Scientist: The target is Doc, the bacterial "death on curing" toxin. Where does our 77-residue minibinder sit on it?

Colleague: Against a helical stretch and its neighbouring loops. The structures are predictions, and every effect on binding is inferred from them rather than measured.

Scientist: Here is the target: MSFTVVILHSAKIHLKDLKSYLTRQFSSATWQATYEQLKQAIRRLETQPYVGSIPEEIETLNLSQYRQVICGMNRIIYEVRDQTVYIHIIVDTRKNLQALLLKNLIQ

And the starting binder: MSAEERAERARRRARRLYEEYAEELQRLARAGKLESEVYELQFLYEGFKGAEDPEQAERLARRFMRLFERVMRALRQ

Predicted starting complex, target first:
């Protein structure tokens, strides 16, 4: 029924970048509202870890252990191992996902 | 008029419009139409709704109004 969710270092960096962007371009209130939505999407994975789809970019790279959920203009890329959900990437859906996957997951 | 009164007035006007059209705007974004504009309207709405600084709230609400008018004009074309 419940999975542990771990936000990895890479995703924490992505969150800091998103916070900076939204606060600068809009406001801290915009960031707070967005952050609450992201937290709710991540919390849903505690009970529905397989709700996310496998992105085409991941299928192309043969990395099918990764899934995504969409939250507004952002995608959350995660992996489920045992009873733990590892959050790897949180980025704008318009960013080049293949490049980000190579940078963050294949190193 | 005080900064607080200007901000409240601007927020009230913009909020009324967003709440009236929110469902139609979300339908457009889900259909892939004006997606960036609709999300920017939502970001501005959350921003002026939660701003503690009256001048920031007024600026965000005025940005909202300009974008909203552009979006509505585009829909009438």
């Amino acid at each position: 029924m419940s999975f542990t969710v771990v936000i990895l270092h890479s995703a924490k960096i992505h969150l800091k970048d998103l916070k900076s962007y939204l606060t600068r371009q809009f406001s801290s209130a915009t960031w707070q509202a967005t952050y609450e939505q992201l937290k709710q999407a991540i919390r849903r994975l505690e009970t529905q870890p397989y709700v996310g789809s496998i992105p085409e970019e991941i299928e192309t790279l043969n990395l099918s252990q990764y899934r995504q959920v969409i939250c507004g203009m952002n995608r959350i890329i995660y992996e489920v191992r045992d009873q733990t959900v590892y959050i790897h990437i949180i980025v704008d859906t318009r960013k080049n996902l293949q490049a980000l996957l190579l940078k963050n997951l294949i190193q | 008029m005080s900064a607080e009164e200007r901000a409240e007035r601007a927020r009230r006007r913009a909020r009324r419009l967003y709440e009236e059209y929110a469902e139609e705007l979300q339908r457009l974004a889900r259909a892939g139409k004006l997606e960036s504009e609709v999300y920017e309207l939502q970001f501005l709405y959350e921003g002026f709704k939660g701003a503690e600084d009256p001048e920031q709230a007024e600026r965000l609400a005025r940005r909202f109004m300009r974008l909203f008018e552009r979006v509505m004009r585009a829909l009438r074309q």

What touches what?

Colleague: On the binder's second helix, Phe43 rests against target Leu22, Phe26, Thr30 and Met73, Tyr39 against Gly72 and Met73, and Glu46 against Ala33. Binder Glu40, Leu44, Leu60 and Arg63 surround target Phe26. Backbone hydrogen bonds link binder Phe43 and Gly47 to target Thr30, and binder Arg63 to target Gln25.

Scientist: Each trial edits the binder's best version so far, the incumbent. Would Gln42→Glu/Phe43→Lys bind weaker or stronger?

Colleague: Weaker, most likely, with no reliable placement predicted. Gln42 only grazes target Gln37, whereas Phe43 covers a largely nonpolar patch. A charge there may be costly, but the two edits can't be separated.

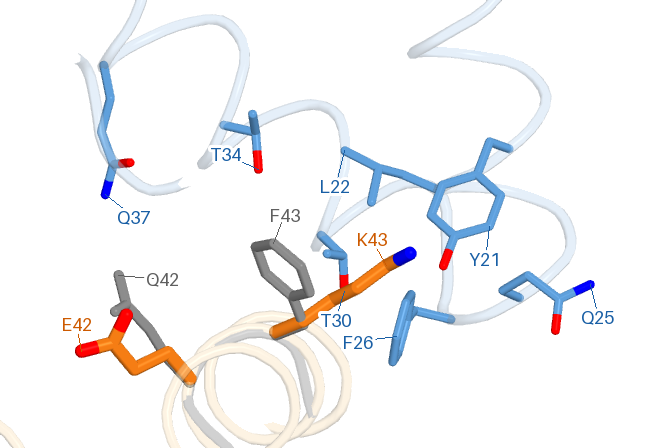
Gln42→Glu/Phe43→Lys overlaid on the incumbent's pose near target Phe26 and Gln37, with old side chains gray, new ones orange and target residues blue. The close-ups each come from a single predicted structure, whose polar contacts are dashed; some don't hold up in repeat predictions, and the text doesn't count them.

Scientist: Should Leu60→Ile be considered a downgrade?

Colleague: Yes, a predicted downgrade, and the docking becomes uncertain. Leu60 reaches target Phe26 from the third helix. Isoleucine is equally greasy but branches nearer the backbone, so shape may matter.

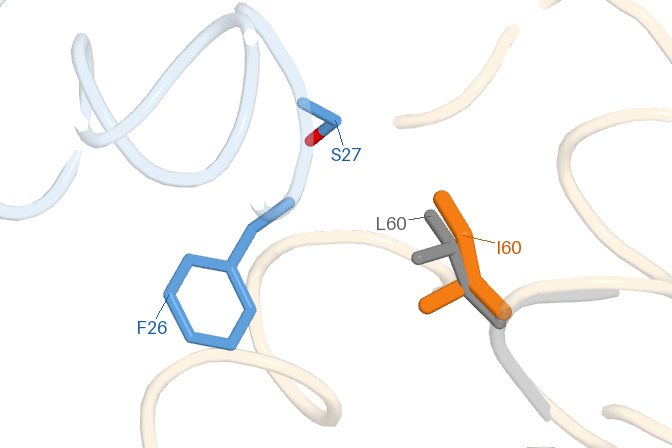
Leu60→Ile overlaid on the incumbent's pose beside target Phe26 and Ser27.

Scientist: True or false: Phe43→Arg would favor binding.

Colleague: False; it is predicted to disfavor binding, and no clear pose emerges. The patch around target Leu22 and Phe26 probably offers little to compensate a charged group for leaving water.

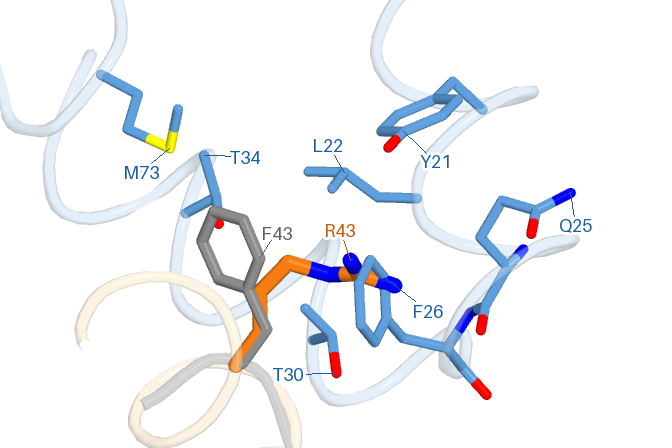
Phe43→Arg overlaid on the incumbent's pose near target Leu22, Phe26 and Thr30.

Scientist: Is Gly50→Ile weaker or stronger?

Colleague: Weaker in the prediction, without a settled pose. Gly50, on the second helix, just brushes target Ala29, and there may be no room for a branched side chain.

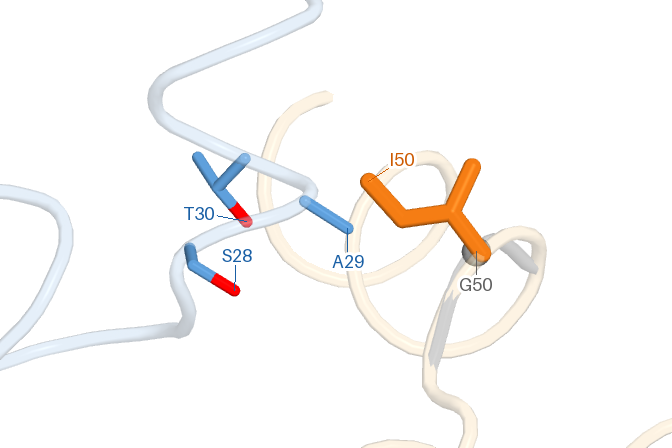
Gly50→Ile overlaid on the incumbent's pose near target Ala29 and Thr30.

Scientist: Is Phe43→Glu a step down?

Colleague: Yes, it is expected to be, and its placement is unresolved. Negative charge fares poorly too, suggesting that the patch by target Leu22 and Phe26 dislikes either sign.

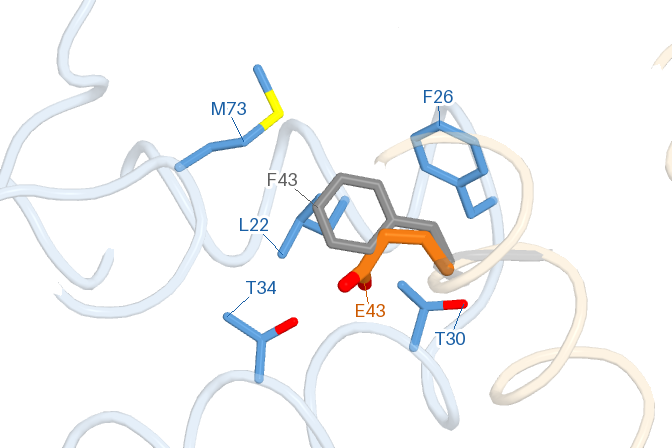
Phe43→Glu overlaid on the incumbent's pose near target Leu22, Phe26 and Met73.

Scientist: True or false: Tyr39→Thr/Phe43→Ser would help binding.

Colleague: False; it is predicted to hurt, leaving no dependable pose. Two rings that touch target Met73 become short polar groups. Lost contact area is a plausible cause, though neither edit is isolated.

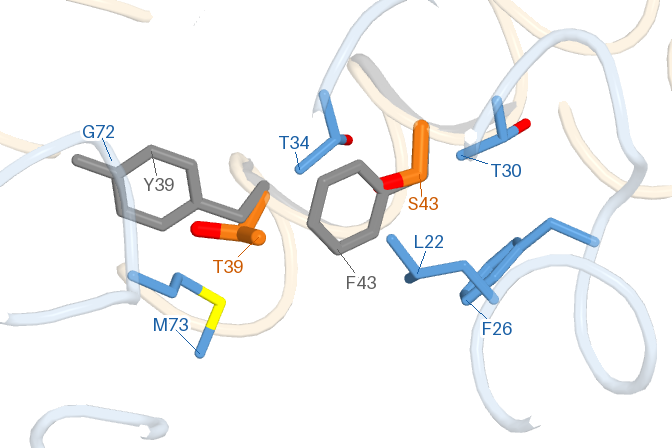
Tyr39→Thr/Phe43→Ser overlaid on the incumbent's pose near target Phe26, Gly72 and Met73.

Scientist: Would Tyr39→His/Ala51→Leu weaken or strengthen binding?

Colleague: Weaken it, the prediction says, and the arrangement is unclear. Histidine offers target Gly72 and Met73 a smaller, more polar ring, while leucine enlarges a loop residue that skims target Ala29. Either could be responsible.

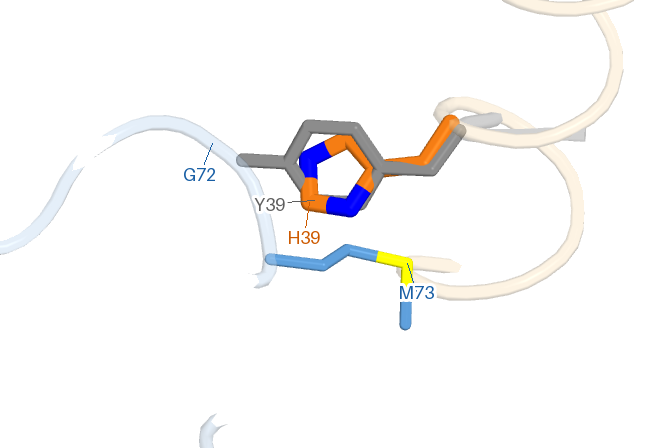
Tyr39→His overlaid on the incumbent's pose beside target Gly72 and Met73.

Scientist: Does Leu60→Lys count as a downgrade?

Colleague: Yes, a computed downgrade, with no trustworthy pose. Like isoleucine, lysine may fail to reproduce leucine's fit against target Phe26, and it adds a charge.

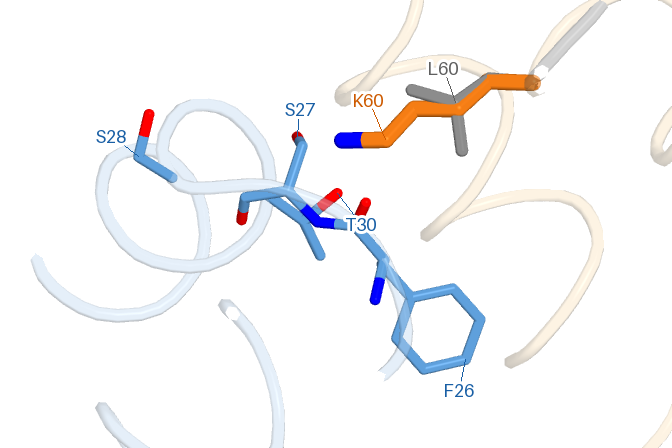
Leu60→Lys overlaid on the incumbent's pose near target Phe26 and Thr30.

Scientist: True or false: Glu46→Leu would favor binding.

Colleague: True, by a large predicted margin, so it becomes the incumbent. Glutamate touches target Ala33; leucine covers both Ala33 and Thr30, whose methyl groups probably suit a hydrocarbon better than a carboxylate. Meanwhile, binder Tyr39 trades target Gly72 for Asp92 and Arg94, and binder Phe43 loses target Met73.

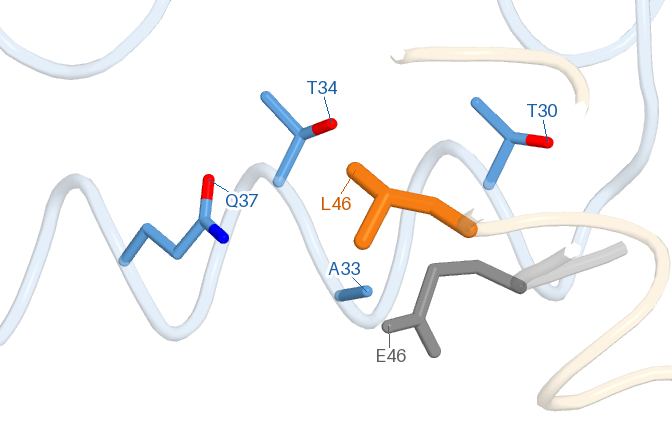
Glu46→Leu beside target Thr30, Ala33 and Thr34.

Scientist: Against this incumbent, is Leu44→Met/Arg63→Phe weaker or stronger?

Colleague: Predicted to be far weaker, with no convincing placement. Both original residues flank target Phe26, and phenylalanine cannot replace arginine's hydrogen bond to the target's Gln25 backbone. That may matter, but so may the methionine.

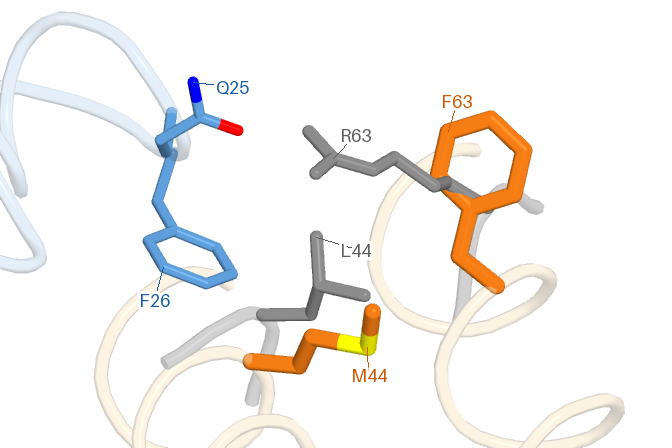
Leu44→Met/Arg63→Phe near target Gln25 and Phe26.

Scientist: Should we call Gln42→Asn/Leu46→Tyr a downgrade?

Colleague: Yes, a large predicted one, and the pose is in doubt. Gln42 now lies against target Met73, which the shorter asparagine might miss. Tyrosine might also overfill leucine's place on target Thr30 and Ala33.

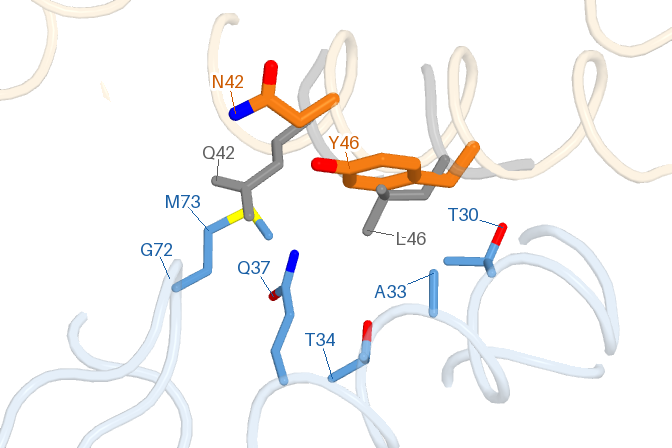
Gln42→Asn/Leu46→Tyr near target Thr30, Ala33 and Met73.

Scientist: True or false: Ala29→Phe, in the binder's first helix, would promote binding.

Colleague: False; modelled binding is much worse, with no definite pose. The alanine hardly reaches target Met73. A ring might crowd that loop or disturb the binder's own helices; the contacts don't tell us.

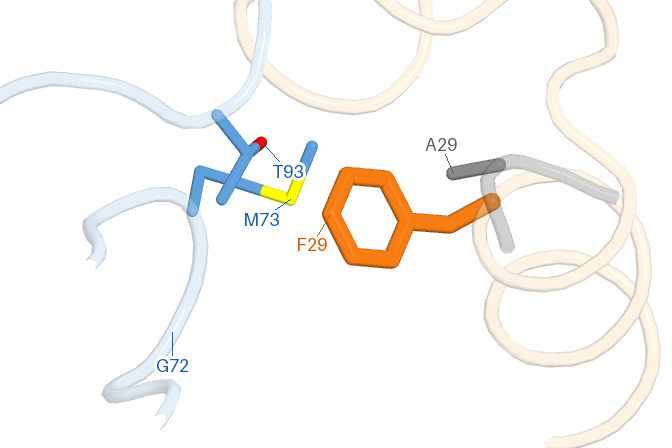
Binder Ala29→Phe overlaid on the incumbent's pose near target Gly72 and Met73.

Scientist: Would Tyr39→Trp bind weaker or stronger?

Colleague: Weaker, most likely. Yet tryptophan keeps the modelled contacts with target Met73, Asp92 and Arg94, adds Tyr21 and Phe26, and hydrogen-bonds to Asp92. Those gains don't explain the decline, and show that more contact need not mean a better design.

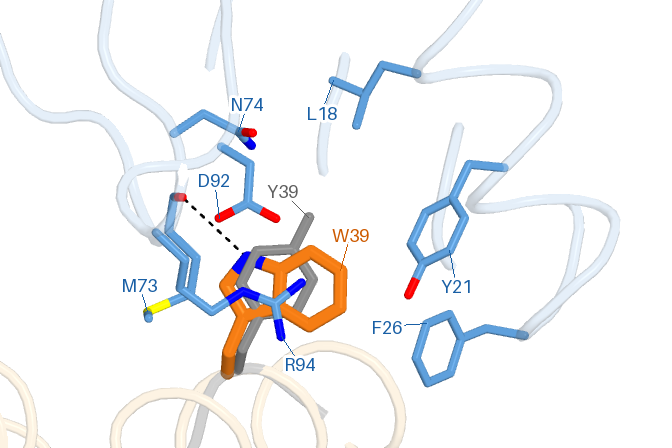
Tyr39→Trp among target Tyr21, Phe26, Met73, Asp92 and Arg94.

Scientist: Is Ser36→Glu/Tyr39→Phe a downgrade?

Colleague: No, a predicted upgrade, and both edits join the incumbent. Ser36 scarcely meets target Arg94, whereas glutamate lies against it and forms a salt bridge. Phe39 keeps target Met73, Asp92 and Arg94 without the hydroxyl, and binder Phe43 regains target Met73. The charge pairing is a plausible contributor, but this trial can't divide the credit.

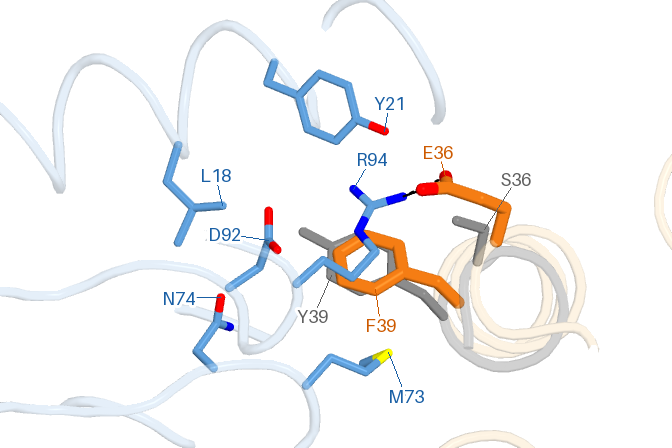
Ser36→Glu/Tyr39→Phe near target Met73, Asp92 and Arg94.

Scientist: True or false: Phe43→Gln would favor binding.

Colleague: True; the predicted gain is large, and it is carried forward. Glutamine keeps target Leu22, Phe26 and the backbone hydrogen bond to Thr30, but releases Met73. Binder Phe39 now also reaches target Tyr21 and Phe26, and binder Gln42 hydrogen-bonds to the target's Met73 backbone, while binder Glu35 eases off target Arg94. A slimmer, neutral side chain may let its neighbours settle in. The charged and serine versions arose in the starting design, so context could matter too.

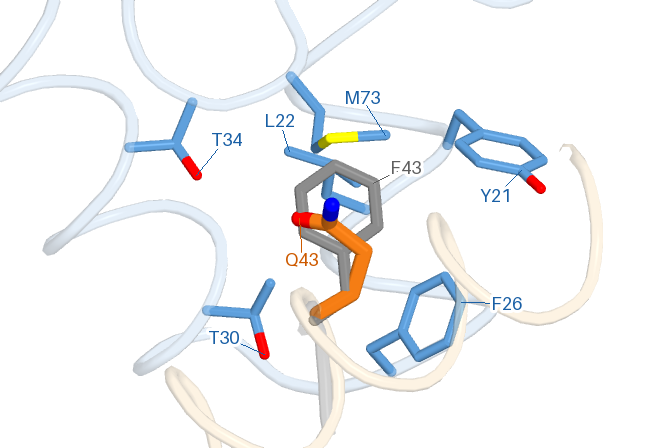
Phe43→Gln beside target Leu22, Phe26 and Thr30.

Scientist: Is Glu36→Ala weaker or stronger?

Colleague: Much weaker, by prediction. Alanine loses the salt bridge and nearly all contact with target Arg94. This single edit supports the idea that glutamate's reach and charge matter here.

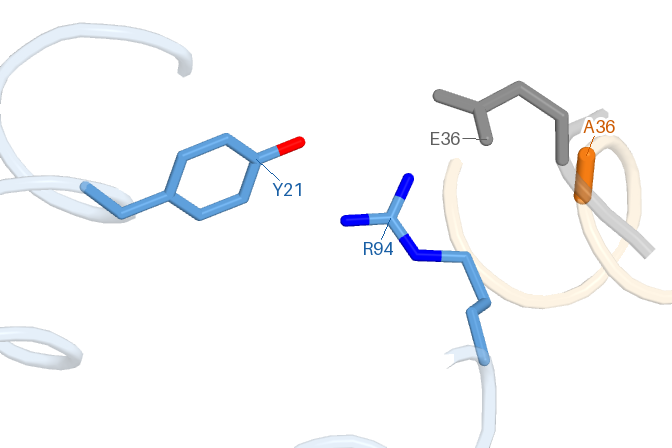
Glu36→Ala near target Tyr21 and Arg94.

Scientist: Would Glu35→Arg be a downgrade?

Colleague: No, essentially a lateral move in the prediction, so the incumbent stays. Glu35 has only glancing contact with target Arg94. Arginine puts a like charge near target Arg75 without evident cost, perhaps because this edge is exposed to water.

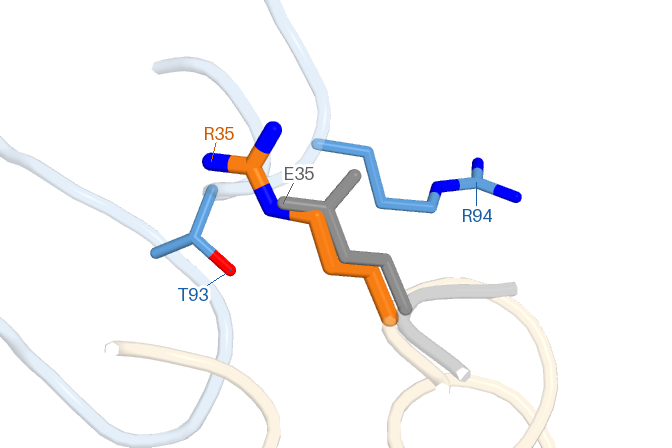
Glu35→Arg near target Thr93 and Arg94.

Scientist: Which design is best overall?

Colleague: The one carrying Ser36→Glu/Tyr39→Phe/Phe43→Gln/Glu46→Leu, with a confidently modelled interface and far better predicted binding than the start: MSAEERAERARRRARRLYEEYAEELQRLARAGKLEEEVFELQQLYLGFKGAEDPEQAERLARRFMRLFERVMRALRQ

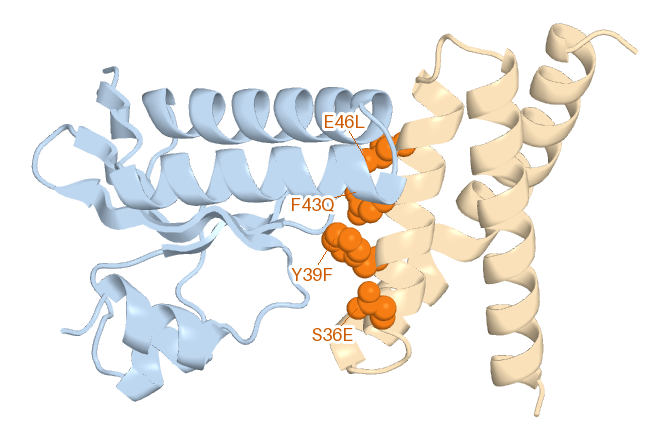
The final complex, with the target pale blue, the binder pale orange and side chains that differ from the start as orange spheres.

Scientist: What does this target want from a binder?

Colleague: The predictions favor a second helix with Glu36 paired to target Arg94, neutral Gln43 over target Leu22, Phe26 and Thr30, and hydrophobic Leu46 on target Thr30 and Ala33. Binder Phe39 spans target Tyr21, Phe26, Met73, Asp92 and Arg94, though its advantage over tyrosine is untested alone.

They also support keeping binder Glu40, Leu44 and Arg63 around target Phe26, along with the hydrogen bonds from binder Gln42, Gly47 and Arg63. Leucine is preferred at binder position 60, although it is not among the final design's main contacts. Binder position 35 tolerates either charge. The predictions argue against charge at binder position 43, alanine at 36, tryptophan at 39, and bulky replacements for binder Ala29 or Gly50.